Biochemist: The target is a SAS (Something about silencing) complex subunit 4 domain-containing protein from Purpureocillium, possibly just one domain of it.

Target sequence: MDYTAEELANIKKRISENMASLAEKQRELDDILAFIARLESASLRQLAESASGSRKKRHLAEPKSVLEQKEEYEQKRVAMEQNIGRMWEKIHDLQEQERMLDGRQ

Starting minibinder, 88 residues: MSDRDLSDDELDEDLDFLHDFLSSFTSMMYSFWKNFRRNRDNPDHDPDHDPGLDPDSWREIFRLFSKVLRSSLRIYQDLEAQRDDRRD

A model of the two together, with the target as the first chain:
């Protein structure tokens, strides 16, 4: 009976910890999006060089095609957005538990 | 009483204020997230009724929300640590 205040404090701490994890995952998504934007700029530069007829492609760093890297990072973006969505749902569920404990007083 | 040692009531009031702000802010973010997902996955979505924001605009909104969340959480967790140090 008297454990409700301690349970409420524990739920508030879990909510805070999950919010911090969510903010970090959002930072990781921002990094992924920034890299995709850089790949898009590189793709435009390659197209402009092909239109000019210049042939320096063999000496440039080409570990993977820009298209292959963009597709790889788009898959990482989708997976990270799904993880963020699940973390939002977890935070919402904890906030509902918090409201239920406050309401039963 | 020392001005450097804020009362336990003043620390608890700040923590309660920040908790209420964080709860309201994240509830708003969750509502936007649900609406974003519903519009993307809904085959009945009518662009004429709600043309919607493009995905890049939604991502920028969530990026800004996350910056606010991160800053507010840092303050909240610093105050939490001060309270826990007082307990031992």
């Amino acid at each position: 009976m008297d454990y409700t205040a301690e349970e409420l404090a524990n739920i508030k701490k879990r909510i805070s910890e999950n919010m911090a994890s969510l903010a970090e995952k959002q930072r990781e998504l921002d990094d992924i999006l920034a890299f995709i934007a850089r790949l898009e700029s590189a793709s435009l530069r390659q197209l402009a060089e092909s239109a000019s007829g210049s042939r320096k492609k063999r000496h440039l760093a080409e570990p993977k095609s820009v298209l292959e890297q963009k597709e790889e990072y788009e898959q990482k973006r989708v997976a990270m957005e799904q993880n963020i969505g699940r973390m939002w749902e977890k935070i919402h569920d904890l906030q509902e538990q918090e409201r239920m404990l406050d309401g039963r007083q | 009483m020392s001005d450097r040692d804020l009362s336990d009531d003043e620390l608890d009031e700040d923590l309660d204020f920040l908790h209420d702000f964080l709860s309201s802010f994240t509830s708003m973010m969750y509502s936007f997230w649900k609406n974003f997902r519903r519009n993307r996955d809904n085959p009945d979505h009518d662009p004429d009724h709600d043309p919607g924001l493009d995905p890049d605009s939604w991502r920028e909104i969530f990026r800004l929300f996350s910056k606010v969340l991160r800053s507010s959480l840092r303050i909240y967790q610093d105050l939490e640590a001060q309270r826990d140090d007082r307990r031992d």

How does the binder sit?

Structural biologist: All structures and outcomes here are computed, and none rests on a binding measurement. Two binder helices lie against a helical face of the target. On the first, L22 and T26 meet target M19, while T26, M29, Y30 and W33 gather around target W88. On the second, S66, R70 and L73 rest on target Q26, A23, M19 and A20, and R63 forms a salt bridge with target D30. Each mutant is compared with the parent, meaning the best design so far.

Biochemist: Take Y30H with R70L. Binder Y30 lies against target W88, E89 and H92, and R70 against target A23. What happens?

Structural biologist: The pair is predicted to be strongly deleterious, so the parent stays. No reliable bound arrangement emerges. Shrinking the aromatic ring and removing the arginine may weaken both helices' hold, but their effects can't be separated.

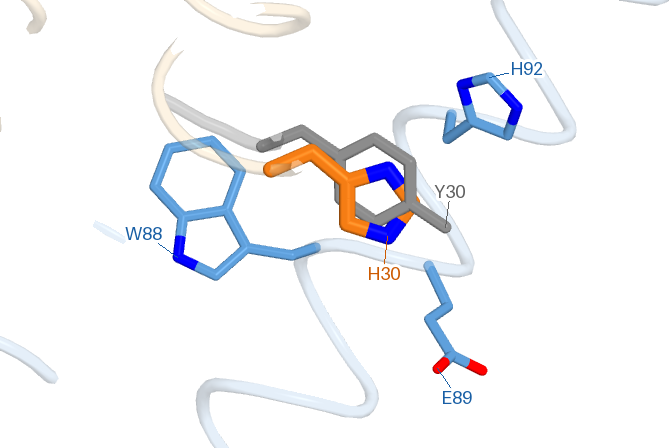
Y30H is shown by target W88, E89 and H92, with the old side chain gray, the new one orange and target residues blue. Throughout, dashed lines are the polar contacts of just the one model drawn; the discussion ignores those that don't recur across predictions.

Biochemist: What about L69F? The binder's leucine only grazes target M19 and L22.

Structural biologist: The modelled interaction gets stronger, and this becomes the parent. F69 packs against target M19, L22 and W88, so the larger ring probably fills hydrophobic space that leucine hardly reaches. That comes despite binder W33 losing contact with target I84 and W88, and binder R40 losing its salt bridge to target E81.

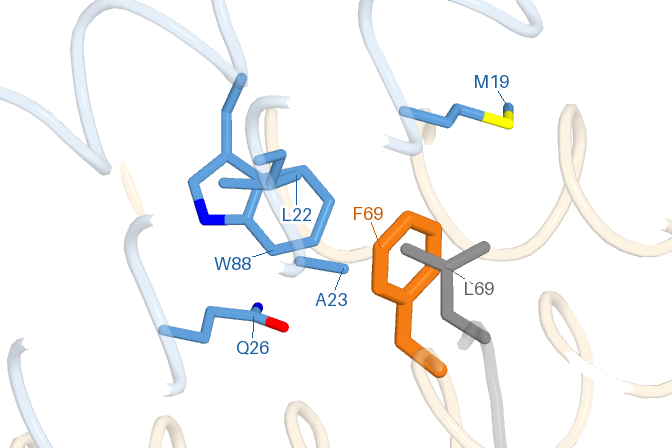
L69F is shown with target M19, L22, A23, Q26 and W88.

Biochemist: And D88Q, in a binder loop with no lasting target contact?

Structural biologist: It is predicted to be neutral and isn't kept. Glutamine doesn't engage the target either, so the charge at this end of the chain seems unimportant.

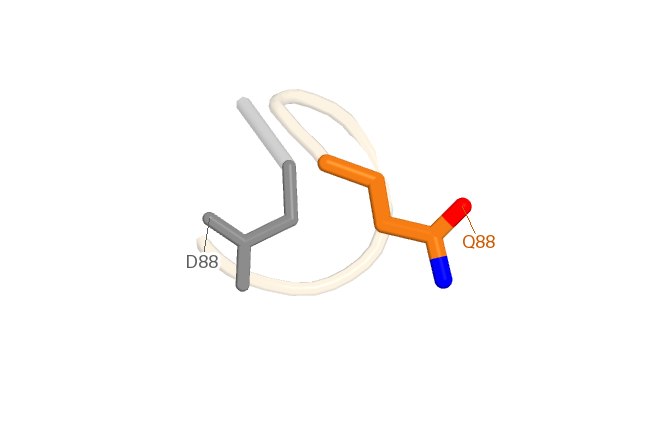
D88Q is shown with the old binder laid onto the new pose and no target residue near enough to draw.

Biochemist: E13Q and E80L remove a glutamate from each binder helix. Neither makes steady contact with the target.

Structural biologist: The modelled interaction is essentially unchanged, and so the parent stands. Q13 stays clear and L80 just brushes target S16, presumably too lightly to matter.

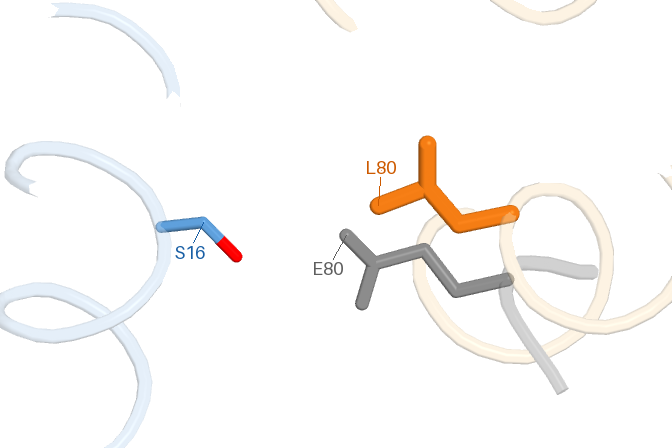
E80L is shown beside target S16.

Biochemist: Now L15I, H19F, V68T and Q77L together. Binder H19 hydrogen-bonds to target E98, Q77 skims target A20, and L15 and V68 have no regular partner.

Structural biologist: This mutant is favored by the calculation, and all four mutations carry forward. F19 gives up the hydrogen bond and lies against target K12 and I15, while the other three make no lasting contact. Elsewhere, binder S27 gains a hydrogen bond to target Q95, and binder W33 and F62 take over from T26 and F69 against target W88. A ring on isoleucine and the aliphatic stem of lysine is a plausible source of the gain, though H19F isn't tested alone.

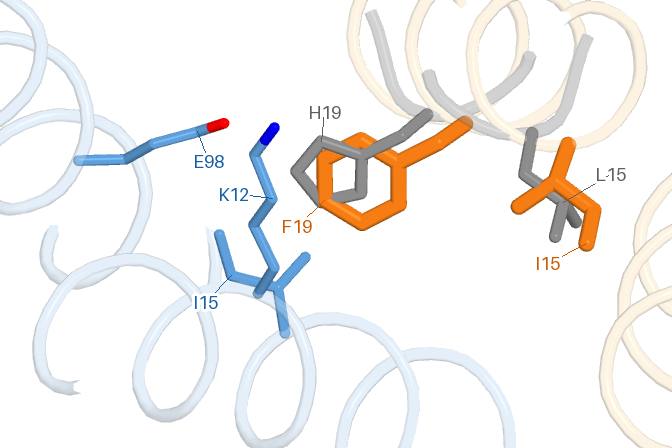
H19F and L15I are shown with target K12, I15 and E98.

Biochemist: How do F19D and L73F fare? Binder F19 covers target K12 and I15, and L73 sits on target M19.

Structural biologist: They are computed to be unfavorable and are dropped. F73 touches target M19 and A20, but D19 has no stable contact, and binder S27 loses its bond to target Q95. The missing ring at 19 may be responsible, although F73 could contribute.

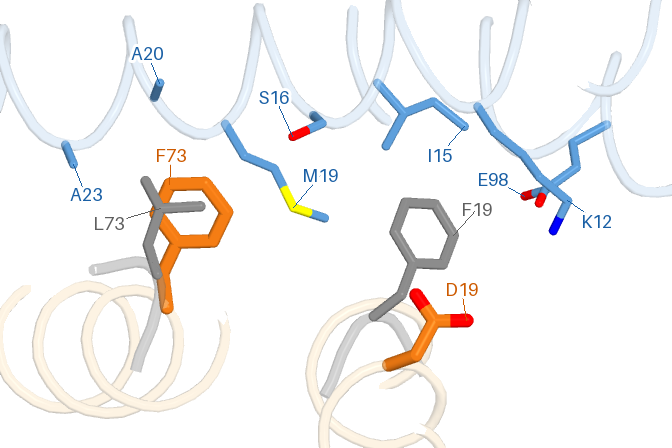
L73F and F19D are shown with target K12, I15, S16, M19, A20, A23 and E98.

Biochemist: Then F19E alone, replacing that same ring on target K12 and I15?

Structural biologist: The modelled interaction gets weaker, so phenylalanine stays. E19 finds no steady partner, even with the lysine nearby. Binder S23 and S27 lose hydrogen bonds to target Q95, and binder Y30 loses contact with target W88. With the aspartate result, this suggests the spot prefers nonpolar surface to an acid, which target E98 might also repel.

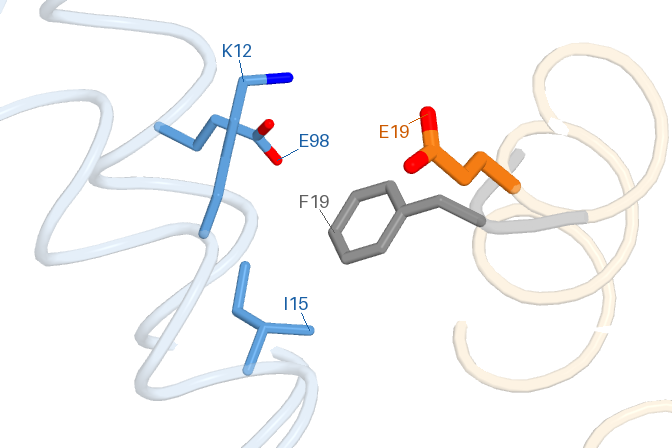
F19E is shown with target K12, I15 and E98.

Biochemist: Consider M29Q with S66R. Binder M29 leans on target W88, and S66 both touches and hydrogen-bonds to target Q26.

Structural biologist: The combination is predicted to be beneficial and becomes the parent. Q29 still rests on target W88 and adds a hydrogen bond to it. R66 stretches along target Q26, L29 and D30, forming a salt bridge with the aspartate. Both seem to combine packing with a matched polar partner, though their shares of the gain are unknown.

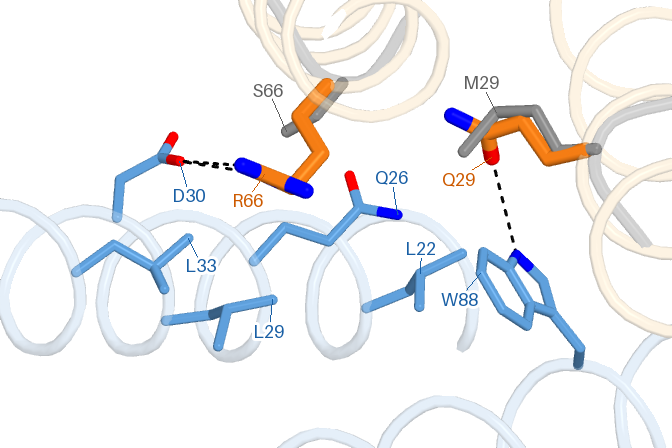
S66R and M29Q are shown with target L22, Q26, L29, D30, L33 and W88.

Biochemist: What does F65M do? That binder phenylalanine has no consistent target contact.

Structural biologist: It is computed to make little difference and isn't adopted. Methionine also stays off the target, which probably explains the tolerance.

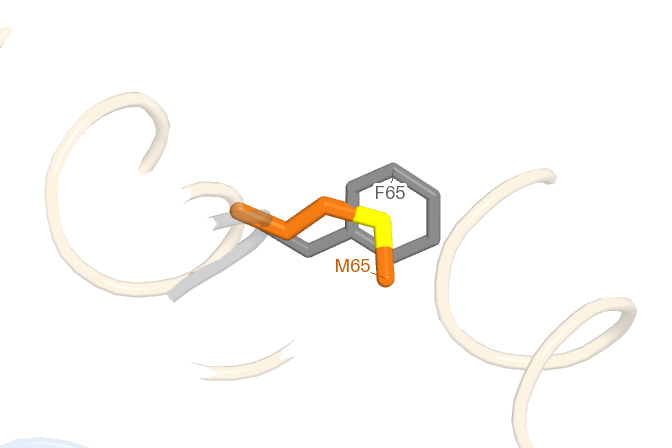
F65M is shown with no target residue close enough to draw.

Biochemist: And Q29I, where the binder's glutamine packs and hydrogen-bonds against target W88?

Structural biologist: It is disfavored by the calculation, and glutamine remains. Isoleucine keeps the packing but cannot make the hydrogen bond. Binder F19 also loses contact with target M19, and binder S23 loses a bond to target Q95. The amide apparently supplies something a branched hydrocarbon can't, perhaps helping to position the helix.

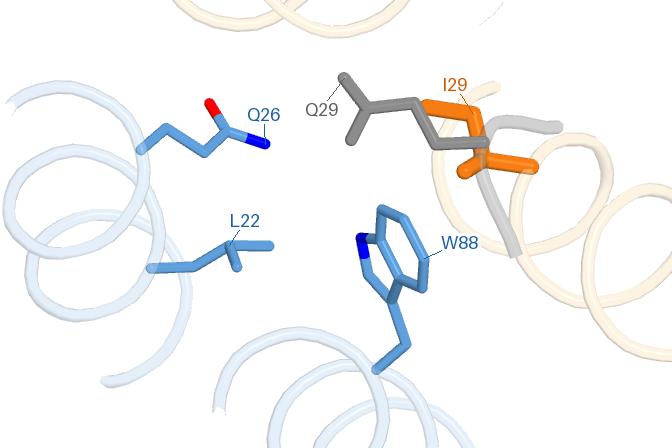
Q29I is shown with target L22, Q26 and W88.

Biochemist: Q29Y changes that same partner of target W88, and comes with L73S. Binder L73 now covers target M19 and A20.

Structural biologist: The modelled interaction gets far weaker, and neither is kept. The complex has no dependable pose from which to read contacts. Tyrosine might crowd the tryptophan, and serine might leave the nonpolar patch uncovered; either or both could be responsible.

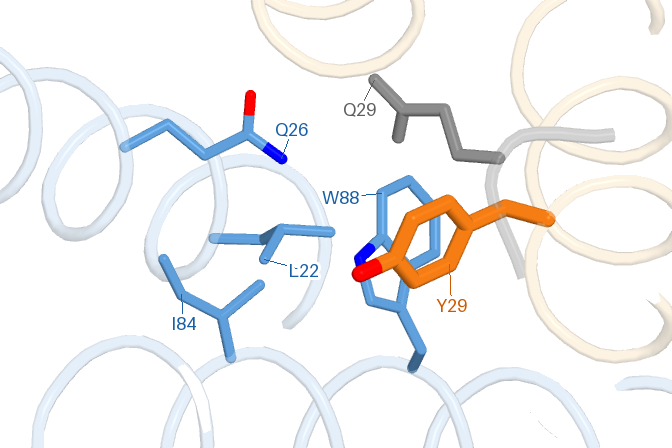
Q29Y is shown with target L22, Q26, I84 and W88.

Biochemist: What about L73V by itself, at the leucine over target M19 and A20?

Structural biologist: That is predicted to be neutral, so leucine stays. Valine keeps target A20 and trades M19 for A23. A smaller hydrophobic side chain seems able to serve this alanine-lined surface about equally well.

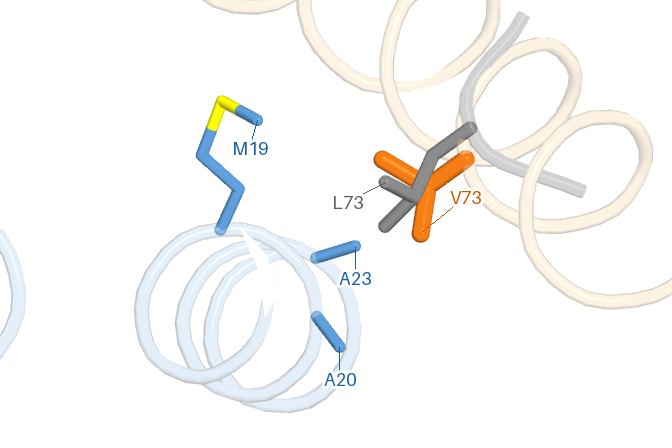
L73V is shown with target M19, A20 and A23.

Biochemist: W58Y and F62M alter two binder aromatics, neither steadily touching the target in this parent.

Structural biologist: The calculation has no real preference, and the parent is retained. Y58 stays away, while M62 reaches target W88. The contacts don't explain why that addition brings no predicted gain.

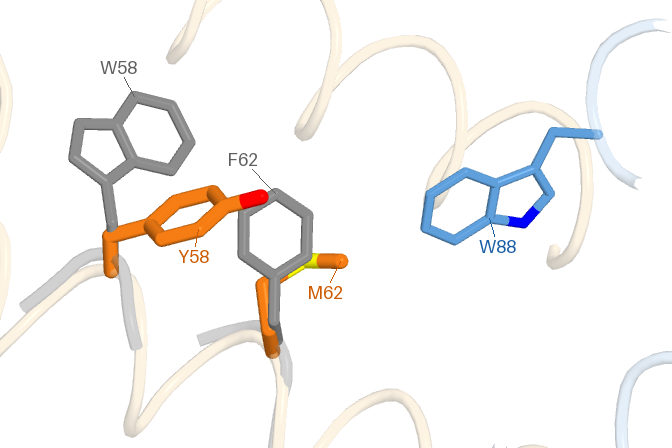
F62M and W58Y are shown with target W88.

Biochemist: Take F19R, Q29L, R70G and L73K. Binder F19 lies on target K12, I15 and M19, and Q29 bonds to target W88. Binder R70 lines target A23 and R27 and pairs with target D30, while L73 covers target M19 and A20.

Structural biologist: The set is computed to be highly unfavorable and is discarded. No trustworthy pose is found. Charges replace hydrophobic groups, the amide disappears, and glycine removes a salt bridge and may loosen the helix. Any of these could contribute.

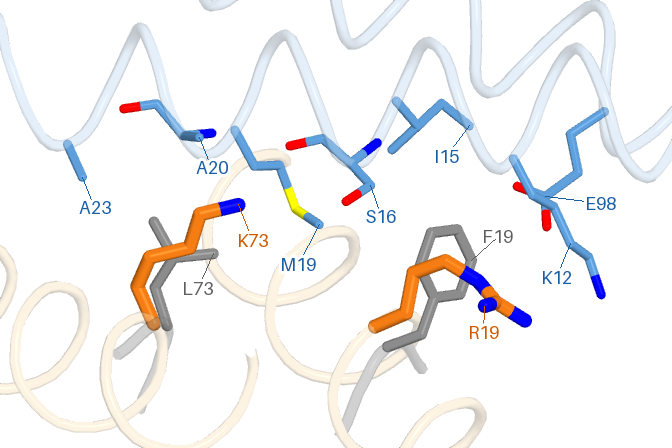
F19R and L73K are shown on the earlier design's pose, with target K12, I15, S16, M19, A20, A23 and E98.

Biochemist: And S71G with L73V? Binder S71 has no lasting contact, and L73 still rests on target M19 and A20.

Structural biologist: The modelled interaction stays about level, so these aren't carried forward. Valine again settles on target A20 and A23. G71 remains out of contact, suggesting that its side chain matters little to the interface.

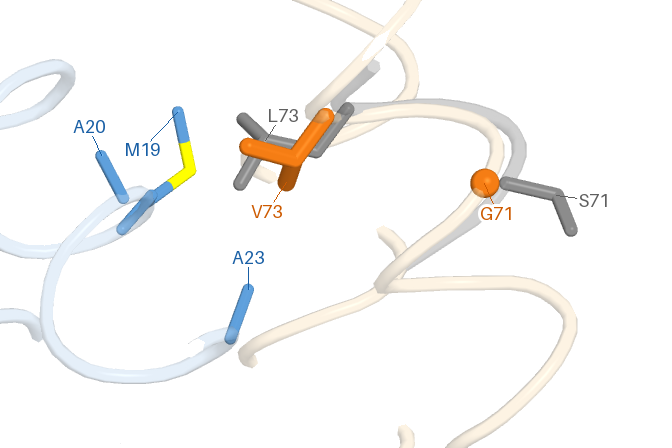
L73V and S71G are shown with target M19, A20 and A23.

Biochemist: What of E80L alone? In this parent, the binder's glutamate brushes target S16.

Structural biologist: It is predicted to be neutral, and glutamate stays. Leucine makes no steady contact, so the position appears too peripheral for added hydrophobicity to help.

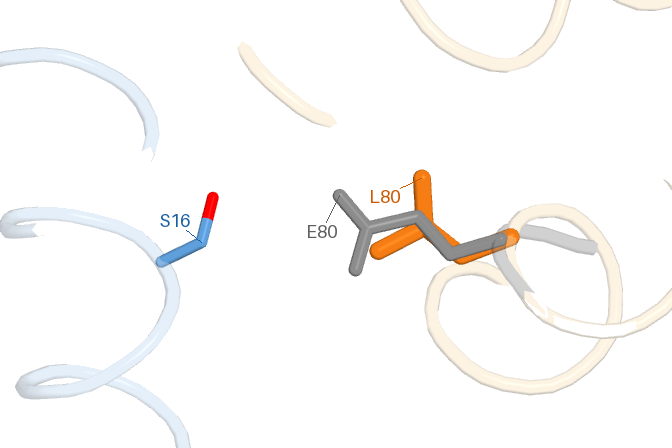
E80L is shown next to target S16.

Biochemist: Which design comes out best overall?

Structural biologist: The one carrying L15I, H19F, M29Q, S66R, V68T, L69F and Q77L. The calculation strongly favors it over the start and places its interface with confidence.

Its sequence: MSDRDLSDDELDEDIDFLFDFLSSFTSMQYSFWKNFRRNRDNPDHDPDHDPGLDPDSWREIFRLFRKTFRSSLRIYLDLEAQRDDRRD

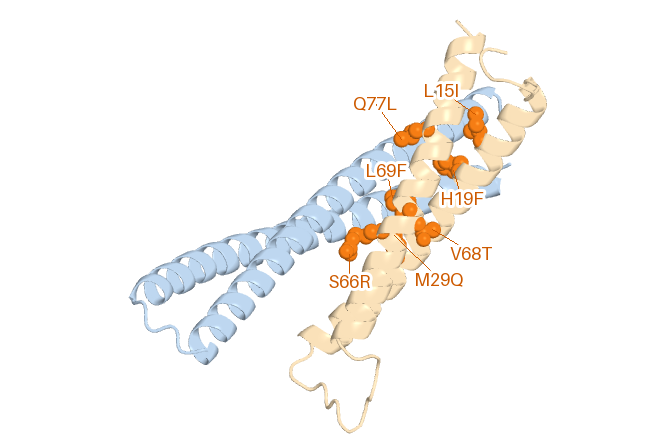
The whole final complex is shown with the target pale blue, the binder pale orange and side chains that differ from the start as orange spheres.

Biochemist: So what does this target want from a binder?

Structural biologist: The predictions favor hydrophobic cover around target M19. That means phenylalanine at binder 19, reaching target K12 and I15, leucine at binder 22, phenylalanine at 69, and leucine or valine at 73. Around target W88, they favor a glutamine at binder 29 that both packs and hydrogen-bonds, alongside Y30 and W33.

In the favored model, binder R66 and R70 lay their long chains on the target and pair with its D30. Binder S23 and S27 bond to target Q95, T26 meets target I91, and Y76 bonds to target S16. None of those is tested individually.

The predictions argue against acids at binder 19 and isoleucine at 29. From combined mutations only, they also caution against arginine at 19, leucine or tyrosine at 29, polar residues at 73, and replacing Y30 or R70. The substitutions tried at binder 13, 58, 62, 65, 71, 80 and 88 offer no predicted gain.